# Mutations in a minibinder against a PA2169 family four-helix-bundle protein

Target sequence: METREKIADVLNDLIKINNDRIKGYQTAVEDTSWSDVDLKALFEFYVAQTKKFNRELSEAVAKYAGELPDKGTTTTGKLHRIWIDLKTTITGKDRQSILQECERGEDASKKAYNDALGEAIDFPTEVQQLIRNQADEQLQGHDKIRDLRDNES

Starting binder sequence: MSIDEIIELAKPLTIEIIKALRDFLDADLNSRVRQRIIEAAFRFLQRIRRVLRRVEEERAREKRRRR

This is the structural model for those sequences.
Amino acid sequence: METREKIADVLNDLIKINNDRIKGYQTAVEDTSWSDVDLKALFEFYVAQTKKFNRELSEAVAKYAGELPDKGTTTTGKLHRIWIDLKTTITGKDRQSILQECERGEDASKKAYNDALGEAIDFPTEVQQLIRNQADEQLQGHDKIRDLRDNES
Amino acid sequence: MSIDEIIELAKPLTIEIIKALRDFLDADLNSRVRQRIIEAAFRFLQRIRRVLRRVEEERAREKRRRR
């Protein structure tokens, strides 16, 4: 596989799971109790963060992969399924259950970014750094979700 | 003011605060200013959530006493 095609495949896979993360947190905002204003705010922040990630990834596809045709991104059904199923798993659930399901989603995104870093070993340094920076920000989000779940009074 | 009245006043305020935050997060601000505002807003909303939880718990206690 040519390097340009591999760059496009890896970055488009991240874009796809990030789109699912956006939809997942948009659902979480709607399903979270009116009084859990801190969660609603956090989920809106993750929506905005993930939209920024996808703008950066799309720019990198254009810059480093050129105008290669979209060959269809190949994604692991297990990782995308977790975010896609979030609406069903959190409907009618309490605060701690919603956080537990969001953490499962964050675990899927964490794995997707780690897999992308493993595939990116021979990519331009700027692409590797982009993926690493997003992975680090996503991990901070993962850890905040976990900490909020564990700090239930 | 009754607990039910407090809740009915608070609900639309929470809705408007989350809408304003969403609009702010869509705005084009430099990342350092944006990050500081987001962090302050989150800490404030964590404290507000604790107050709202206590109001809801008191409402639930009143309902049990009336059964």

The site on this PA2169 family protein centres on a loop carrying Trp34, Ser35 and Asp36, and the helical stretch from Val37 to Ala48. It mixes nonpolar side chains with the acidic Asp36, Asp38 and Glu44, and both binder helices lie against it. From here on, residues belong to the binder unless identified as the target's. All structures and outcomes are model predictions, and experiments might show otherwise.

## Round 1: alanine in place of Phe42

This variant is predicted to bind less well than the parent sequence, the best design so far. On helix 2, Phe42 rests against target Asp38, Leu42 and Leu148, whereas alanine only grazes target Asp38 and Lys144. Lost hydrophobic burial is the likely cost.

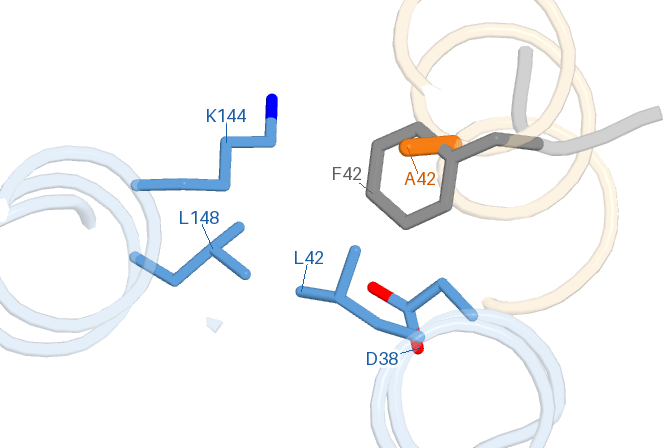
Alanine (orange) in place of Phe42 (gray), with target Asp38, Leu42, Lys144 and Leu148 (blue). In every panel, a dashed line is a polar contact in that particular model; the description keeps to bonds found in a majority of the models.

## Round 2: tyrosine in place of Arg22

Predicted affinity is far lower than the parent's. Arg22, on helix 1, forms a salt bridge with target Glu44. Tyrosine hydrogen-bonds to that residue's backbone and reaches target Phe45 and Ala48, but these contacts apparently cannot replace the charge pair.

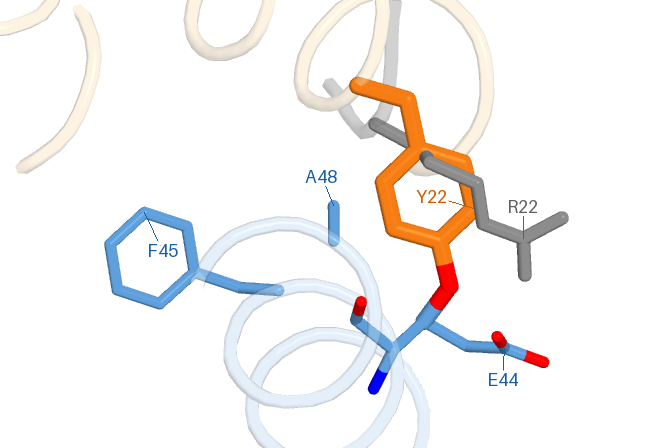
Tyrosine in place of Arg22, the old binder overlaid on the new pose, with target Glu44, Phe45 and Ala48.

## Round 3: aspartate in place of Ile18, histidine in place of Arg53

These mutations severely compromise predicted affinity, leaving no reliable binding geometry. In the parent, Ile18 on helix 1 meets target Lys40 and Ala41, while Arg53 on helix 2 has no stable partner. Burying a carboxylate at position 18 could be costly, though neither mutation is isolated.

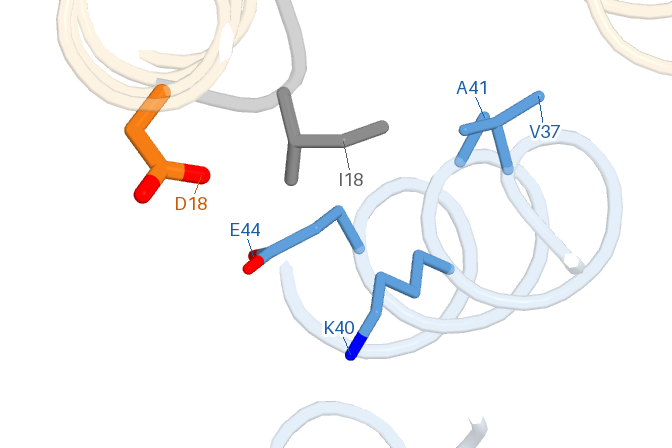
Aspartate in place of Ile18, overlaid on the parent pose, with target Lys40 and Ala41.

## Round 4: glutamine in place of Phe42, valine in place of Leu52

As a result of this pair, computed affinity decreases. Glutamine keeps target Leu42 but exchanges target Asp38 and Leu148 for Lys144. Further along helix 2, valine retains target Trp34 and loses Ser35. Both mutations reduce nonpolar bulk, and either could contribute.

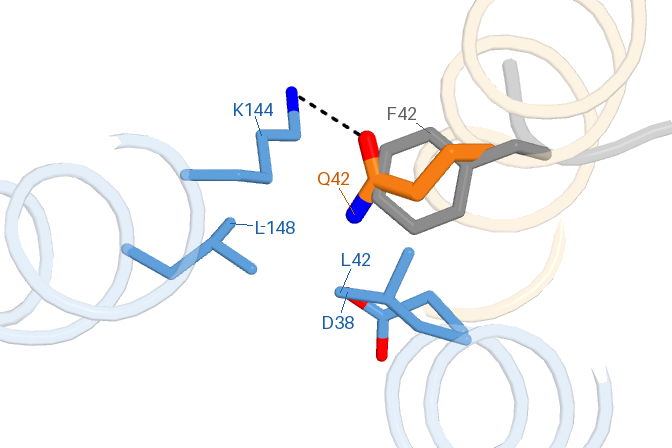
Glutamine in place of Phe42, with target Asp38, Leu42, Lys144 and Leu148.

## Round 5: tyrosine in place of Arg22, lysine in place of Arg53

Once both are introduced, the modelled interaction weakens sharply. Tyrosine contacts only target Ala48, and lysine brushes target Ser35. As in round 2, the missing salt bridge is the probable cause.

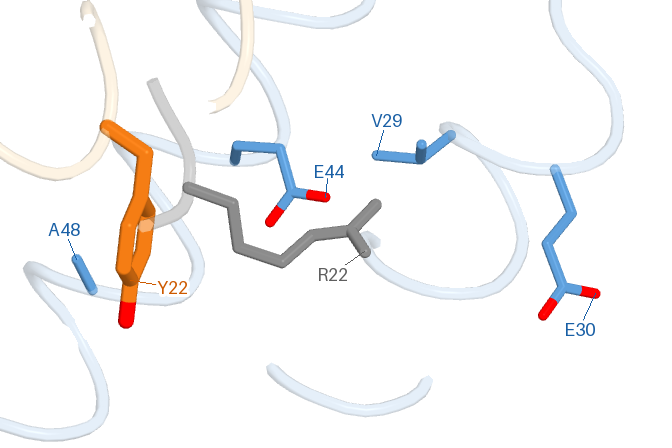
Tyrosine in place of Arg22, with target Val29, Glu30, Glu44 and Ala48.

## Round 6: serine in place of Lys11, proline in place of Leu45

The variant is modelled as a much poorer binder, and its placement is uncertain. In the parent, Lys11 on helix 1 lies against target Trp34, and Leu45 covers target Val37 and Asp38. Proline lacks a backbone amide hydrogen and may disrupt helix 2, although serine may share responsibility.

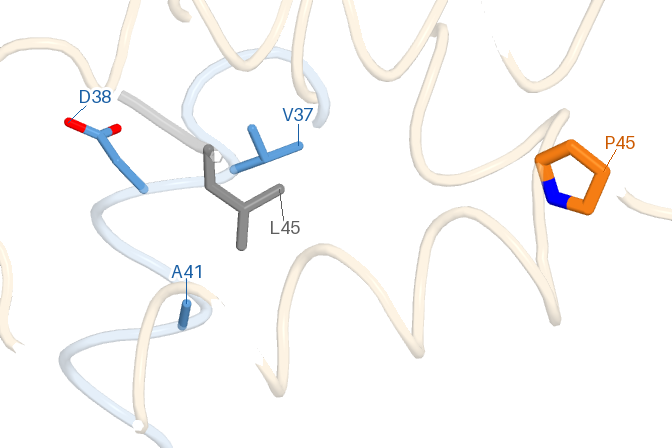
Proline in place of Leu45, overlaid on the parent pose, with target Val37, Asp38 and Ala41.

## Round 7: phenylalanine in place of both Leu45 and Arg49

Against the parent sequence, expected affinity is lower. The ring at position 45 keeps leucine's contacts and adds target Ala41. The ring at 49, a turn along helix 2, still meets target Asp36, Asp38 and Arg95, but cannot form arginine's salt bridge to Asp36. That loss may outweigh relief from repulsion by target Arg95, or position 45 may be crowded.

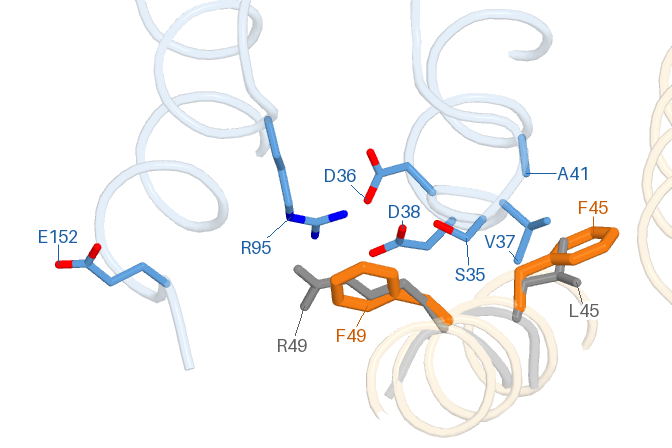
Phenylalanine in place of Leu45 and Arg49, with target Asp36, Val37, Asp38, Ala41 and Arg95.

## Round 8: aspartate in place of Arg22, glutamate in place of Leu52

The mutations greatly reduce predicted affinity. No dependable complex emerges, but the parent structure suggests two problems: aspartate would face the like charge of target Glu44, and glutamate would replace a hydrophobic contact with target Trp34.

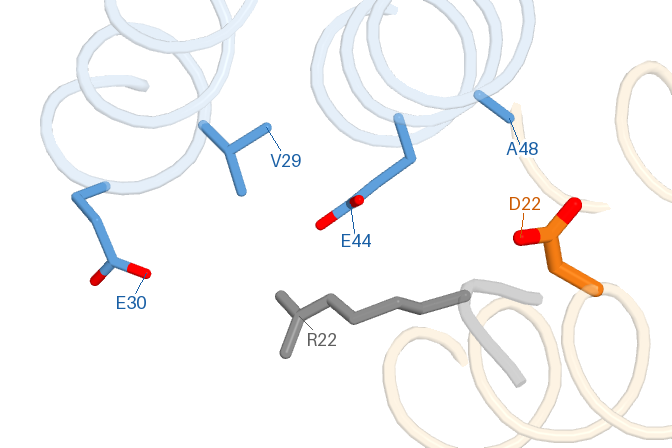
Aspartate in place of Arg22, overlaid on the parent pose, with target Glu30 and Glu44.

## Round 9: glycine in place of Arg22, lysine in place of Arg49

With these mutations, computed affinity falls steeply, and the binder cannot be placed with confidence. Glycine removes the partner of target Glu44 and tends to destabilize helices. Lysine preserves the positive charge at position 49, but its separate effect is unknown.

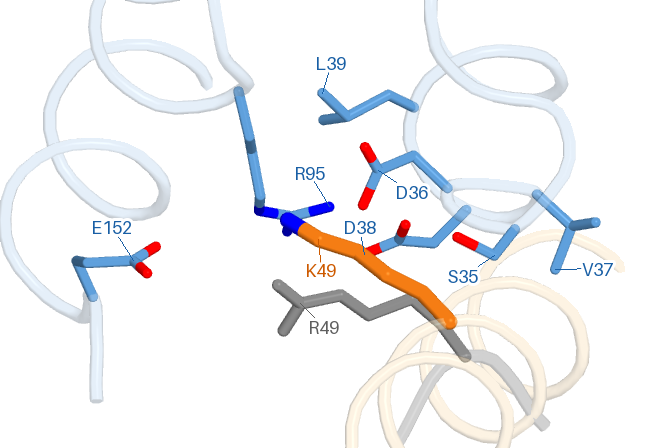
Lysine in place of Arg49, overlaid on the parent pose, with target Asp36, Asp38 and Arg95.

## Round 10: asparagine in place of Asp26, leucine in place of Ile48

Once this pair is introduced, the predicted interaction strengthens, and the variant becomes the parent sequence. On helix 1, Asp26 has no lasting contact, while asparagine skims target Ala48. On helix 2, leucine meets target Val37 as isoleucine does. Phe42 loses target Leu148. Less negative charge near an acidic site, or leucine's greater helix propensity, might help, but the contacts do not settle it.

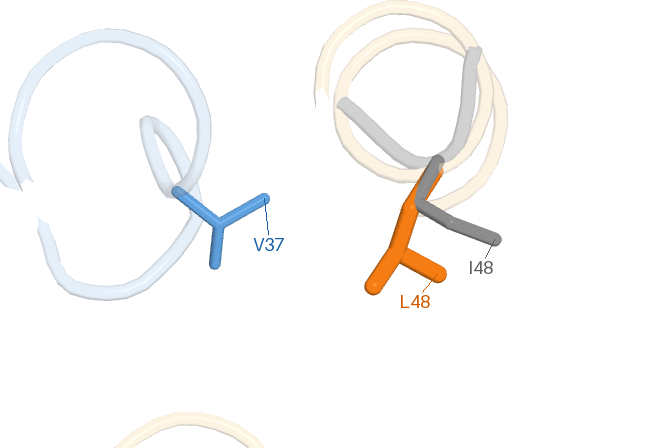
Leucine in place of Ile48, with target Val37.

## Round 11: serine in place of Arg22, alanine in place of Leu52

This variant is predicted to be a far weaker binder than the new parent. Serine gives up the salt bridge and makes only glancing contact with target Glu44, Phe45 and Ala48. Alanine keeps target Trp34 but loses Ser35. The result fits a need for Arg22, though alanine may add to the loss.

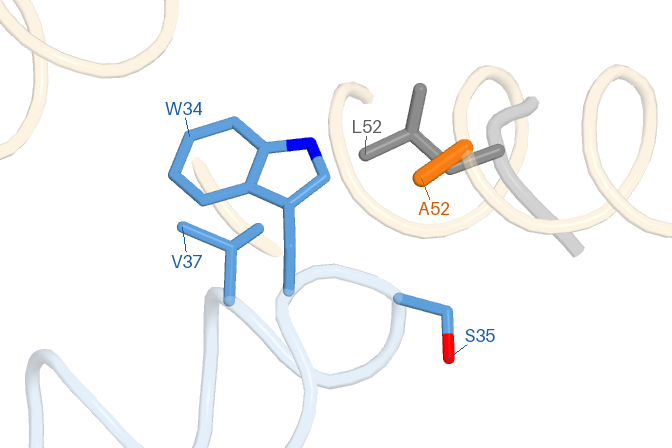
Alanine in place of Leu52, with target Trp34, Ser35 and Val37.

## Round 12: histidine in place of Glu56

Modelled affinity is lower than the parent's. Glu56, on helix 2, hydrogen-bonds to target Trp34 and Ser35. Histidine stays against the tryptophan without those bonds, and Ala10 loses contact with it, suggesting a looser hold on the target loop.

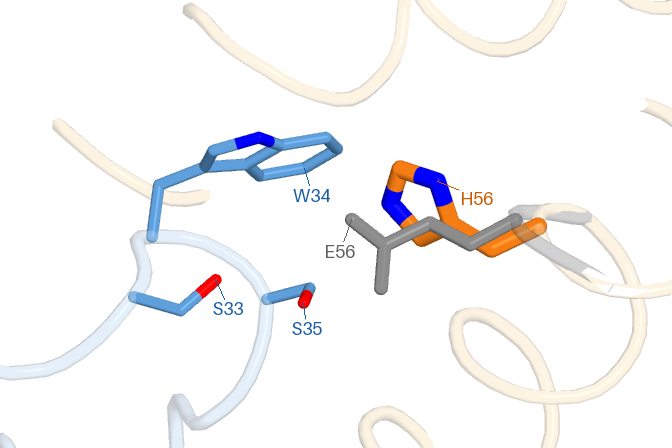
Histidine in place of Glu56, with target Ser33, Trp34 and Ser35.

## Round 13: methionine in place of Ile18, arginine in place of Leu25

These mutations strongly compromise expected affinity. Methionine keeps target Lys40 and Ala41 and adds Glu44. Arginine remains on target Phe45 but trades target Glu44 for Gln49. Ala10 and Thr14 lose target Trp34, and Leu21 loses target Ala41, so one or both longer side chains may displace helix 1.

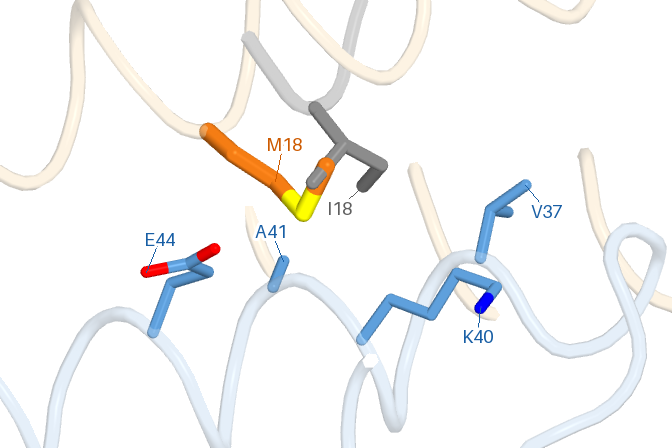
Methionine in place of Ile18, with target Lys40, Ala41 and Glu44.

## Round 14: threonine in place of Leu45

As a result of this mutation, predicted affinity increases, and threonine is carried forward. It retains target Val37 and Asp38 and adds Ala41, while Ile18 now reaches target Glu44. A compact side chain bearing both a methyl and a hydroxyl may fit this partly polar patch more closely. Reaching target Ala41 does not guarantee a gain, since phenylalanine also does so in round 7.

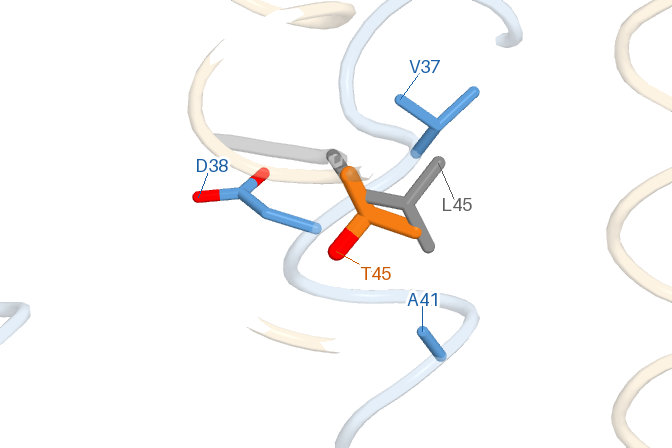
Threonine in place of Leu45, with target Val37, Asp38 and Ala41.

## Round 15: serine in place of Ala10, valine in place of Ile38

With both introduced, the modelled interaction persists essentially unaltered, and the parent sequence is kept. Position 10 on helix 1 still meets target Trp34, and position 38 on helix 2 still meets target Phe45, which probably explains the tolerance.

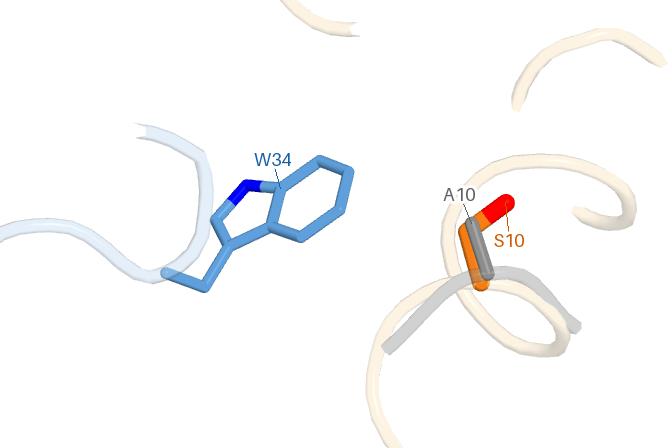
Serine in place of Ala10, with target Trp34.

## Round 16: serine in place of Asn30

The variant is computed to be a poorer binder. Neither side chain at this loop position engages the target consistently. Elsewhere, Leu25 loses target Glu44, and Phe42 shifts from target Ala41 and Phe45 to target Asp38, Lys144 and Leu148. The loop may influence how the helices sit, but no direct contact explains the result.

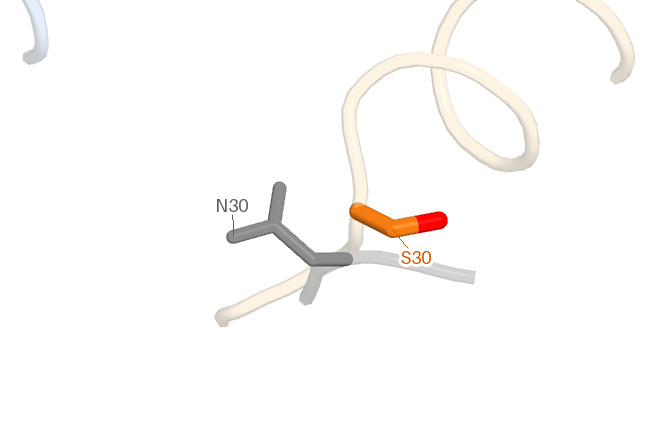
Serine in place of Asn30, the old binder overlaid on the new pose, with no target residue near enough to draw.

## Round 17: aspartate in place of Glu56

Relative to the parent sequence, predicted affinity is far lower. Aspartate keeps the charge and touches target Trp34, but the hydrogen bonds to target Trp34 and Ser35 disappear, probably because it is one methylene shorter. Ala10 again loses the tryptophan. The contacts do not explain why this costs more than histidine does.

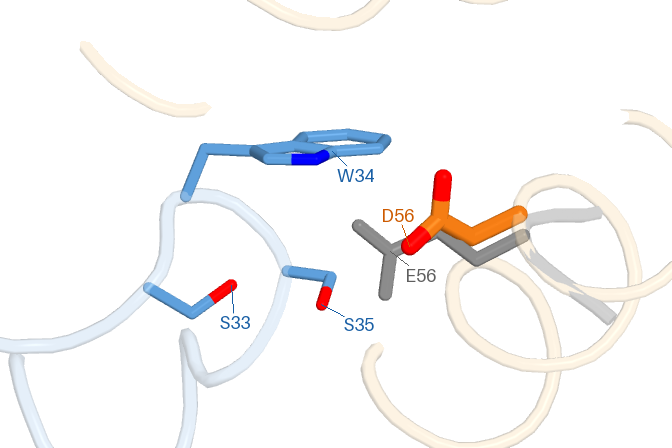
Aspartate in place of Glu56, with target Ser33, Trp34 and Ser35.

## Round 18: lysine in place of Arg53, aspartate in place of Glu56

Together these mutations spare predicted affinity, and the parent sequence stays. Aspartate again lacks the hydrogen bonds, but Ala10 keeps target Trp34, and the faint contact of position 53 moves from target Glu152 to Ser35. Comparison with round 17 suggests that lysine compensates, perhaps by keeping the binder seated on the loop, though so light a contact is a thin explanation.

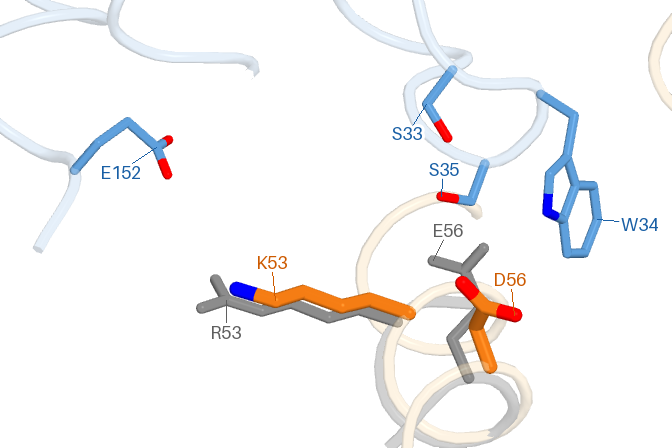
Lysine in place of Arg53 and aspartate in place of Glu56, with target Trp34, Ser35 and Glu152.

## The resulting design

The best design carries Asn26, Leu48 and Thr45. It is predicted to bind better than the starting binder, and its interface is modelled with confidence.

Final binder sequence: MSIDEIIELAKPLTIEIIKALRDFLNADLNSRVRQRIIEAAFRFTQRLRRVLRRVEEERAREKRRRR

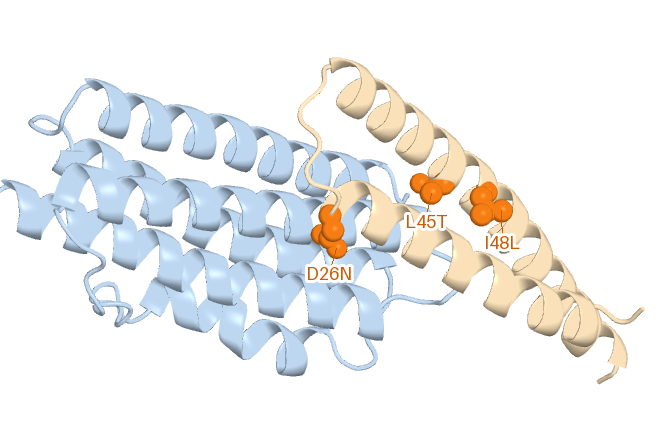
The final complex, with the target pale blue, the binder pale orange and side chains that differ from the start as orange spheres.

## What this target wants from a binder

The predictions favor a largely nonpolar face with well-placed charges. Arg22, paired with target Glu44, has the strongest support: every variant lacking it fares far worse, although only tyrosine is tested alone. Arg49 opposite target Asp36 also appears useful, on the evidence of paired mutations.

Target Trp34 is surrounded by Ile7, Ala10, Lys11, Thr14, Leu52 and Glu56. Hydrogen-bonding glutamate is favored at 56, with aspartate tolerated alongside Lys53. Along the target helix, the favored design has a large hydrophobic ring at 42, compact threonine at 45, and aliphatic side chains at 18, 21, 25, 38 and 48. Asn26 and Leu48 help as a pair, while Ser10 and Val38 together are neutral.

The predictions argue against shrinking Phe42 or putting serine in place of Asn30. Less certainly, because the mutations come in pairs, they disfavor charge at 18, 25 or 52, smaller side chains at 52, and proline within helix 2.